Engineer: The target is a DUF2795 domain-containing protein from Chloroflexota: MNINPGQIDQILNALPYPISKQNLIDMARQRGVNDQMISMLEKLPDKTFNSADDIKNSVSGIGNLGGFKL

The starting antibody Fv, numbered sequentially along each chain, is: VH: QVQLVQSGGGVVQPRRSLRLSCAASGFTFSSYSMHWVRQAPGKGLEWVAVITSSGDRKYYADSVKGRFTVSRDNSKNTLYLQMNSLRAEDTSVYYCARLGQLGGLLDDNHDGMDTWGQGTLVTVSS VL: QPVLTQPPSASGSPGQRVTISCSGSSSISDKYLYNWYQQLPGTAPKLLIYSNNFRHSGVPDRFSGSKSGTSASLAISGLQSEDEAVYYCAAINFISPNGDVFGGGTKLTVL

A model of the two together, with the target as the first chain:
């Protein structure tokens, strides 16, 4: 998987916070996010995220799942 | 080569229906979200609809909501637009377009529409 | 409902630099990501720029995109006759699921 770090930061900062896990996944699917990244998002805690940092911290909390970081 | 080939356009009377088809080749169709975008003669682009790769989610512009249905058959690599209750203002060239895949391979890792069909003219006239 | 305003036309001579603006009307337009498309006469649009400033594969580096606040800009340096086309900006709005919003297009003439 190729991840473009500058692009990911732009996307995360553009999300409509607060955003639920389900709405985050729905928007990711609408914007054509690849299935492997969708599978990682589905492992996030079932909570409402209040910022880009809140998402990044939650991804870090999942641990080593293929080395993906947001 | 990555290609989208469209069919199904024509001249129809108001309040009638028409189905557009968009046949995909050269890529794994079932992995990509697909869009419909239209362009009225001499006018700009207007987004119409999007369908996710599996087809489980569909979204529409307000101007067509309730009248148009986007669908796909991944076994046939084909995208469809069912247009019901057609109006004169629906007259346009209709394009299908493939959305890029964020997190995907190098050339596909973007959020734009990178492959477009050739366009299909739909004319709604009395 | 967001509106993207582009000048209806632009012009330049071969070798010059031209910029095409795209301004969002909504107070949340500073959160949009902007794509740019080129439409040559009688053809489907072609993706040039995605996510504000990234060039799509195969696009010459004389095309560049930028964003400042609620405005996006496409710059074309070393202008060539084949650049004569209509250029559309498109905004990606994550606040509403309504898909992309297109600007009205800018017809570029090379003199």
């Amino acid at each position: 998987m190729n991840i473009n770090p500058g692009q990911i930061d732009q996307i995360l900062n553009a999300l409509p916070y607060p955003i639920s896990k389900q709405n985050l996944i729905d928007m990711a699917r609408q914007r054509g996010v690849n299935d492997q990244m969708i599978s990682m998002l589905e492992k996030l805690p079932d909570k409402t995220f209040n910022s880009a940092d809140d998402i990044k911290n939650s991804v870090s909390g999942i641990g080593n799942l293929g080395g993906f970081k947001l | 080569q990555v290609q989208l080939v469209q069919s199904g356009g024509g001249v129809v009377q108001p309040r009638r229906s028409l189905r557009l088809s968009c046949a995909a080749s050269g890529f794994t169709f079932s992995s990509y979200s697909m869009h419909w975008v239209r362009q009225a003669p001499g006018k700009g682009l207007e987004w119409v609809a999007v369908i996710t790769s599996s087809g489980d989610r569909k979204y529409y512009a307000d101007s067509v909501k309730g009248r148009f249905t986007v669908s796909r058959d991944n076994s046939k690599n084909t995208l469809y637009l069912q247009m019901n209750s057609l109006r004169a203002e629906d007259t346009s060239v209709y394009y299908c377009a493939r959305l890029g895949q964020l997190g995907g391979l190098l050339d596909d890792n973007h959020d734009g529409m990178d492959t477009w069909g050739q366009g299909t003219l739909v004319t709604v006239s009395s | 409902q967001p509106v993207l305003t582009q000048p209806p036309s632009a012009s330049g001579s071969p070798g010059q630099r031209v910029t095409i603006s795209c301004s969002g009307s909504s107070s949340i337009s500073d959160k949009y990501l902007y794509n740019w498309y080129q439409q040559l006469p009688g053809t489907a649009p072609k993706l040039l720029i995605y996510s504000n400033n990234f060039r799509h594969s195969g696009v010459p580096d004389r095309f560049s995109g930028s964003k400042s606040g609620t405005s996006a800009s496409l710059a074309i340096s070393g202008l060539q006759s084949e650049d004569e086309a209509v250029y559309y900006c498109a905004a990606i709005n994550f606040i509403s699921p309504n898909g992309d919003v297109f600007g009205g297009g800018t017809k570029l003439t090379v003199l």

Analyst: All structures and binding outcomes here are computed, not measured.

Engineer: The first trial is heavy R57I. This CDR-H2 arginine forms a salt bridge with target D26, but also lies near the like charge of target R29. What happens?

Analyst: Computed binding stays about level, so the starting sequence remains the working design. Isoleucine only grazes D26 and R29. Losing the attraction may be offset by losing the repulsion, or neither may matter much.

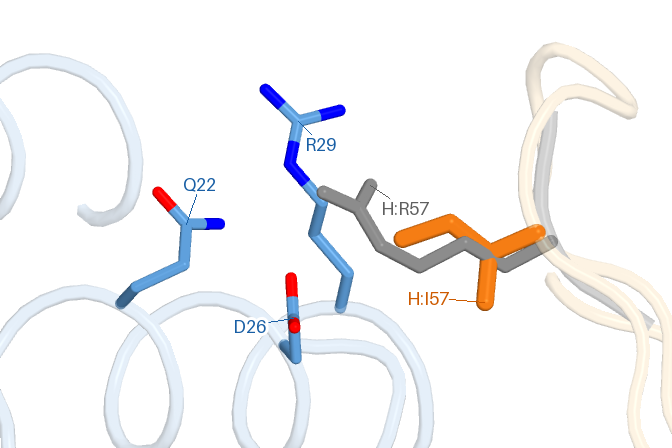
Heavy R57I near target D26 and R29, with the old side chain gray, the new one orange and target residues blue. The close-ups each come from a single predicted structure, whose polar contacts are dashed; the discussion ignores those that don't recur across predictions.

Engineer: What about light Y50K? That framework tyrosine rests against target Q7.

Analyst: It ranks far worse and is dropped. The model cannot place the variant reliably, so its contacts are unknown. A flexible, charged lysine is probably a poor substitute for the broad ring lying against Q7.

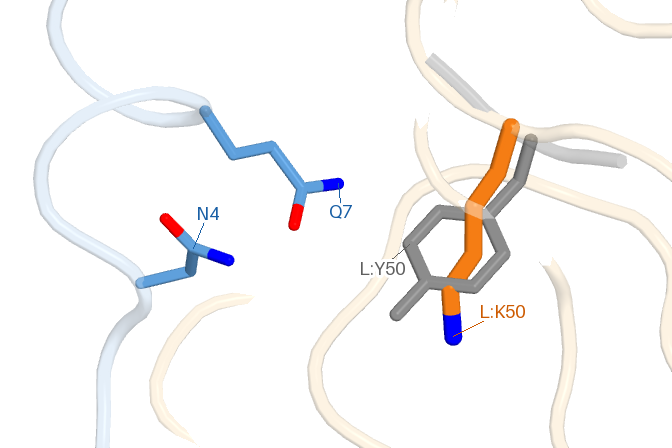
Light Y50K with target N4 and Q7.

Engineer: Heavy R57N replaces the arginine that pairs with target D26 with a short, neutral amide. How does it compare?

Analyst: It ranks about the same, and arginine stays. Asparagine makes no consistent contact with the target, which suggests this position contributes little overall.

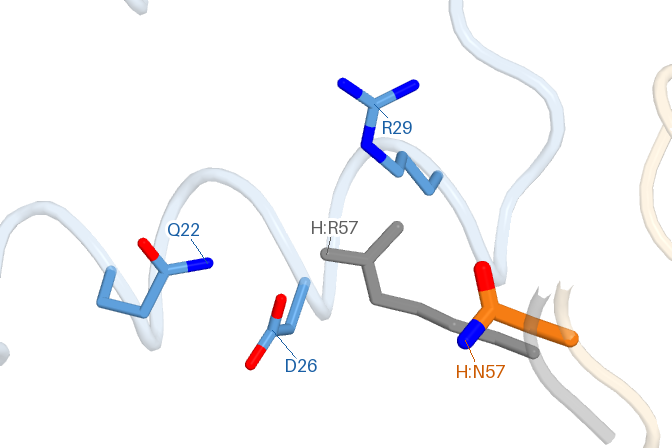
Heavy R57N near target D26 and R29.

Engineer: In CDR-H3, heavy Q101 leans on target N34. What does Q101N do?

Analyst: The prediction is essentially unchanged, so glutamine is kept. The shorter amide still touches N34 and adds a hydrogen bond to its backbone. That bond brings no evident gain, perhaps because it merely replaces one with water.

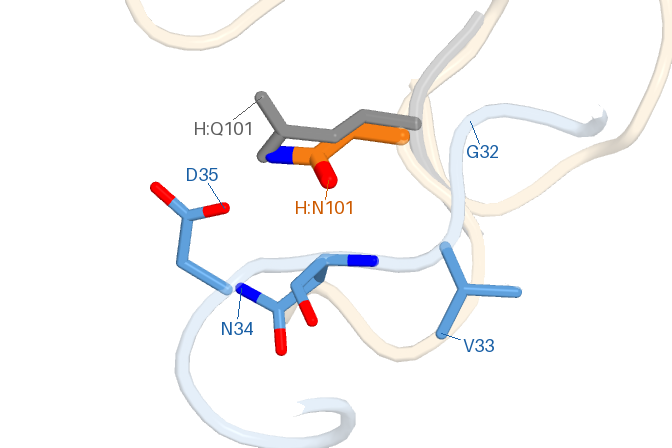
Heavy Q101N beside target V33 and N34.

Engineer: Next is heavy N109L, also in CDR-H3. The asparagine hydrogen-bonds to the backbone of target N2.

Analyst: This is a much poorer predicted binder, and it is set aside. No dependable bound arrangement emerges. Leucine is similar in size but its side chain cannot hydrogen-bond, so the likely cost is a lost anchor on the target's N-terminus.

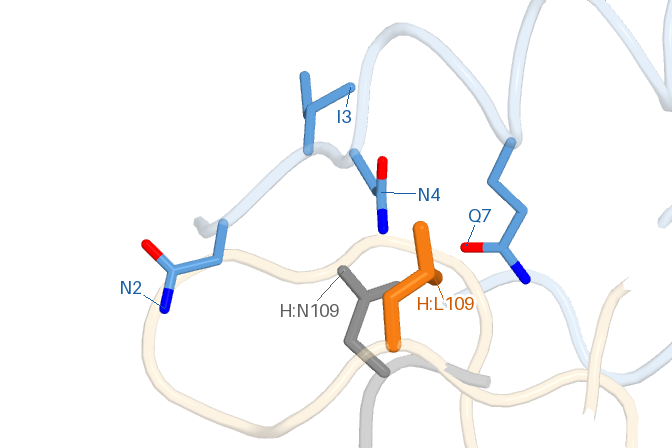
Heavy N109L laid onto the earlier design's pose, with target N2, I3 and N4.

Engineer: Light K31D reverses a charge in CDR-L1. The lysine touches target A14 and hydrogen-bonds to the backbone of target N13.

Analyst: It comes out far behind in the prediction, with the binding geometry left uncertain, so lysine stays. N13 and A14 lie at the end of a helix, where exposed carbonyl oxygens tend to favor a positive donor. Aspartate is shorter, negative and unable to donate that bond, which could explain the drop.

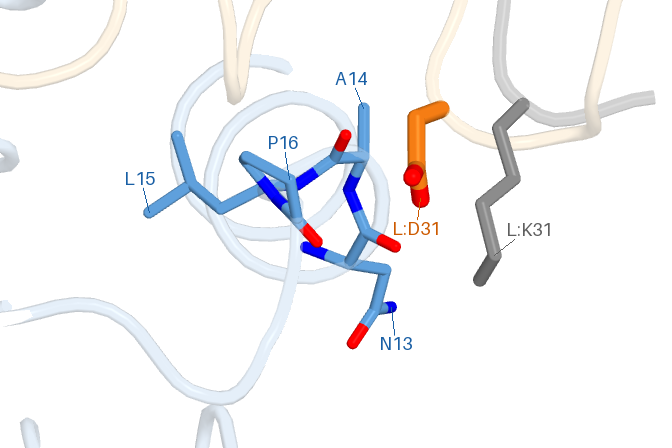
Light K31D laid onto the earlier design's pose, with target N13, A14 and P16.

Engineer: And heavy G104D? This CDR-H3 glycine only brushes target M1, N2 and N34.

Analyst: It ranks worse and is not kept. The variant has no trustworthy modelled position, so any reason is tentative. The loop may need glycine's backbone freedom, or lack room for a charged side chain here.

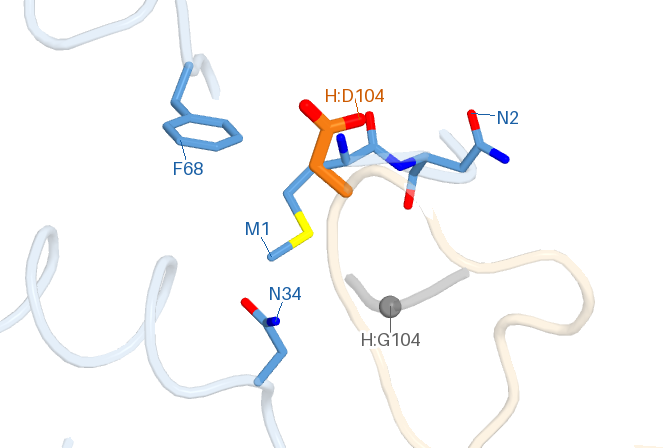
Heavy G104D laid onto the earlier design's pose, with target M1, N2 and N34.

Engineer: Heavy L102 sits against target I11 and V33, and its backbone hydrogen-bonds to that of target N34. What comes of L102I?

Analyst: Computed binding goes up, and this becomes the working design. Isoleucine keeps those same contacts, while light F94 loses touch with target A14 and light P97 loses its backbone bond to target Q30. The contacts don't explain the gain. Branching closer to the backbone may fit this hydrophobic patch better or steady the loop.

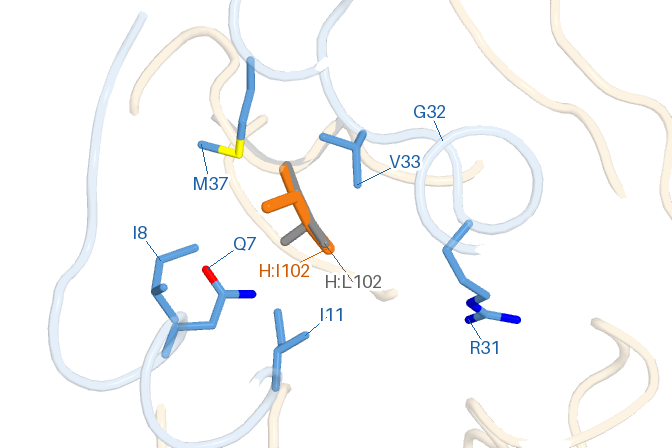
Heavy L102I among target I8, I11, V33 and M37.

Engineer: On that background, how does light I95P fare? The CDR-L3 isoleucine lies against target P16.

Analyst: It is predicted to destabilize the complex, so isoleucine stays. Proline still meets P16 and also reaches target M27, and heavy L99 gains contact with target R31. Added contacts evidently aren't enough; proline's constrained backbone may strain the loop.

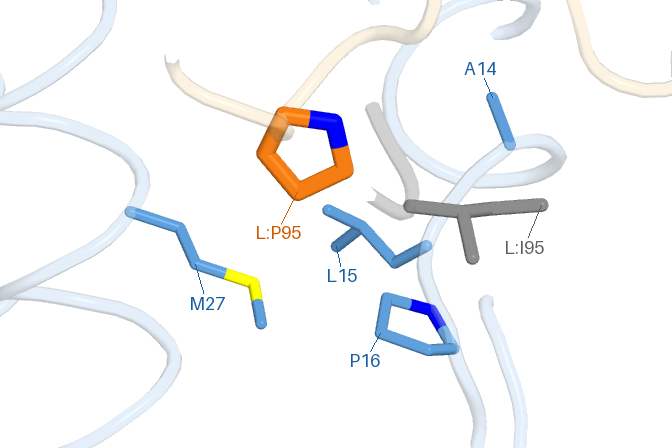
Light I95P with target P16 and M27, the old binder laid onto the new pose.

Engineer: Now light S51L, in CDR-L2. The serine touches and hydrogen-bonds to target Q7, and its backbone bonds to target Q10.

Analyst: The variant comes out behind in the prediction and is discarded. Leucine contacts Q7 and target I11 and keeps the backbone bond to Q10, but loses the hydrogen bond to Q7. Light Y50 now bonds to Q7 instead of resting against it. This spot probably prefers a small side chain with a hydroxyl to a larger hydrophobic one.

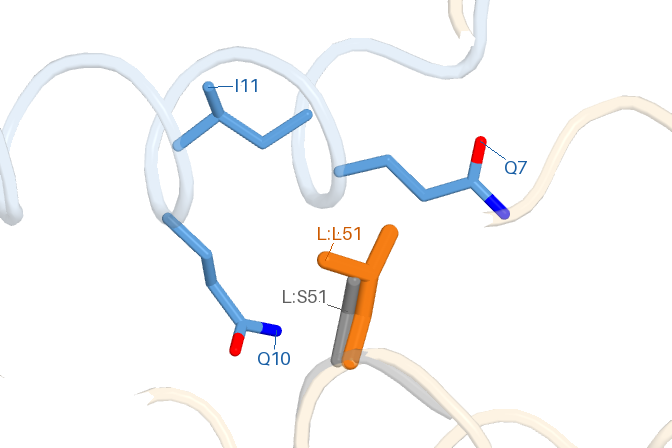
Light S51L with target Q7, Q10 and I11.

Engineer: Heavy L105, in CDR-H3, has only a glancing contact with target N2. What does L105D give?

Analyst: A better predicted binder, which takes over as the working design and carries heavy I102 with it. Aspartate hydrogen-bonds to the backbone of target M1. Nearby, contact with target A14 shifts from light K31 and L33 to light F94. The gain plausibly comes from trading an underused hydrophobic group for a polar partner to the N-terminus, whose positive charge may also suit an acid.

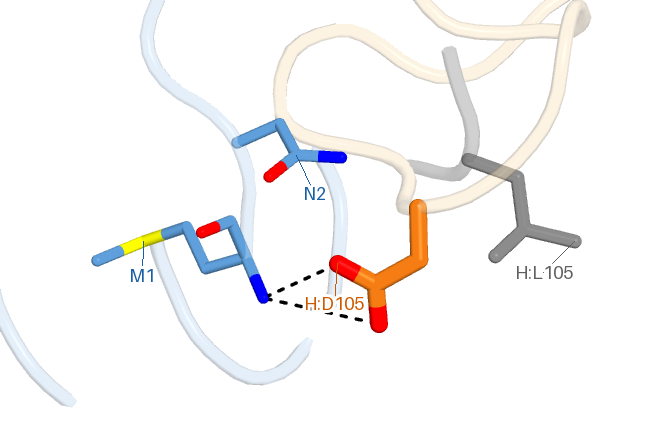
Heavy L105D beside target M1 and N2.

Engineer: The next mutation is light L33H. This CDR-L1 leucine nestles against target Q10 and I11.

Analyst: Computed binding falls sharply, and leucine is retained. The prediction settles on no reliable complex. A flat, polar histidine likely fits poorly against the helix face around hydrophobic I11.

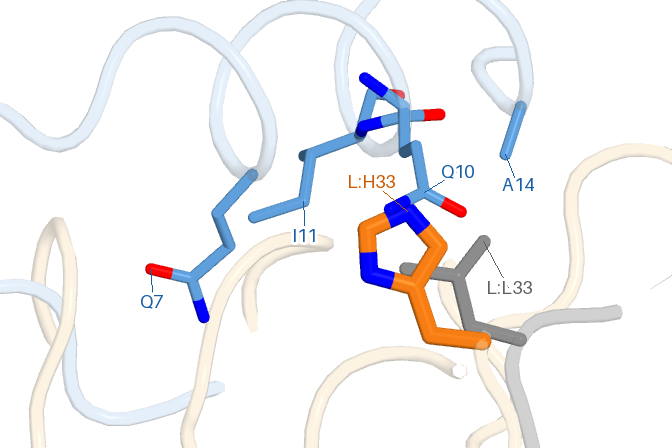
Light L33H laid onto the earlier design's pose, with target Q10, I11 and A14.

Engineer: Heavy R57 still touches target D26 and forms the salt bridge. What about R57S?

Analyst: The ranking hardly moves, and the working design is unchanged. Serine has no lasting contact with the target. With isoleucine, asparagine and serine all about level with arginine, the salt bridge appears dispensable.

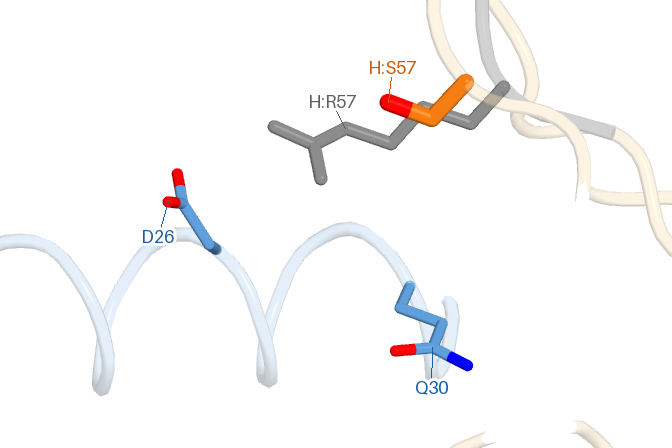
Heavy R57S near target D26 and Q30.

Engineer: Heavy I102L restores leucine, now with heavy D105 present. The isoleucine contacts target I11 and V33 and shares a backbone bond with target N34.

Analyst: It ranks worse, so isoleucine stays. Leucine has the same partners, and light P97 even regains its bond to target Q30. Isoleucine is thus favored on both backgrounds, pointing to a difference in shape that the contacts alone don't capture.

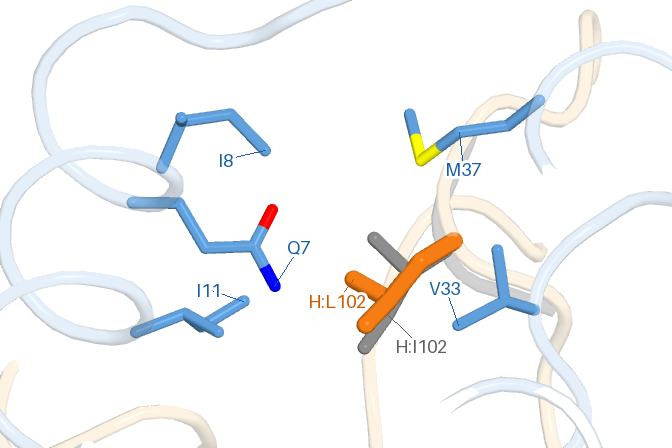
Heavy I102L among target I8, I11, V33 and M37.

Engineer: What happens with heavy G103Y? In the working design, this CDR-H3 glycine makes a backbone-to-backbone hydrogen bond with target N2.

Analyst: The mutation is predicted to destabilize the complex greatly and is dropped. Tyrosine reaches target I3, I8, M37, F68 and L70, and heavy I102 gains a backbone bond with target G32. But the bond to N2 disappears, as does the one from light K31 to target N13. The bulky ring probably wedges in at the expense of the surrounding fit.

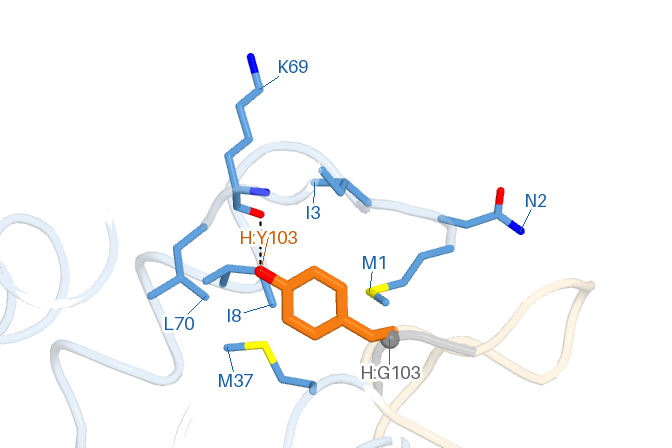
Heavy G103Y among target N2, I3, I8, M37 and L70.

Engineer: Light S51T alters the serine that hydrogen-bonds to target Q7 and, through its backbone, to target Q10. How does it do?

Analyst: It comes out ahead in the prediction and joins the working design. Threonine keeps the hydrogen bond and contact with Q7, and lies against Q10 in place of the backbone bond. Light L33 also regains target A14. Unlike leucine, threonine adds a little bulk while preserving the hydroxyl, which likely accounts for their opposite outcomes.

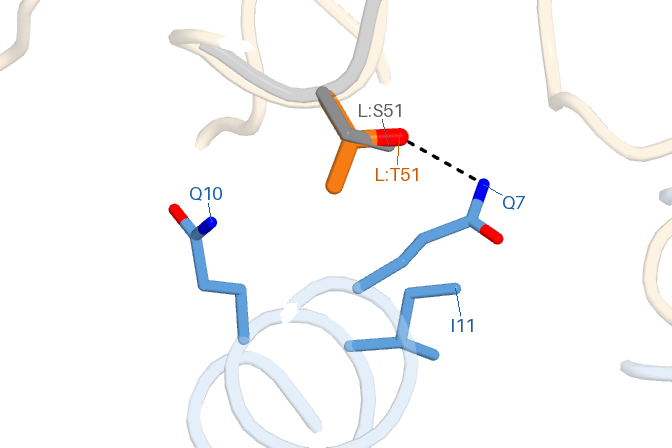
Light S51T with target Q7, Q10 and I11.

Engineer: Which design is best overall?

Analyst: The one with heavy L102I/L105D and light S51T. It is a far better predicted binder than the start, and its interface is modelled with confidence: VH: QVQLVQSGGGVVQPRRSLRLSCAASGFTFSSYSMHWVRQAPGKGLEWVAVITSSGDRKYYADSVKGRFTVSRDNSKNTLYLQMNSLRAEDTSVYYCARLGQIGGDLDDNHDGMDTWGQGTLVTVSS VL: QPVLTQPPSASGSPGQRVTISCSGSSSISDKYLYNWYQQLPGTAPKLLIYTNNFRHSGVPDRFSGSKSGTSASLAISGLQSEDEAVYYCAAINFISPNGDVFGGGTKLTVL

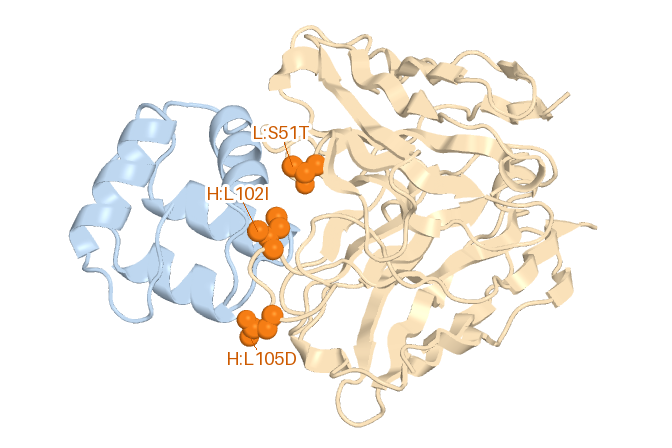
The whole final complex, with the target pale blue, the binder pale orange and the side chains that differ from the start as orange spheres.

Engineer: So what does this target want from a binder?

Analyst: The predictions favor hydrophobic cover around target I11, from isoleucine at heavy 102 and leucine at light 33. Along the same helix, they favor tyrosine at light 50 and threonine at light 51 against target Q7, and lysine at light 31 for the backbone of target N13. At the target's N-terminus, they favor backbone hydrogen bonds from heavy D105 and N109, with glycines at heavy 103 and 104.

Light F94 also spans the target's hydrophobic patch, and light D100 pairs with target R31, though no trial tests either. Heavy 57 tolerates varied side chains, and heavy 101 accepts either amide.

The predictions argue against bulk or charge at those glycines, leucine in place of the hydrogen-bonding side chains, an acid at light 31, lysine at light 50, histidine at light 33 and proline at light 95. Extra contacts appear to help only when the surrounding fit survives.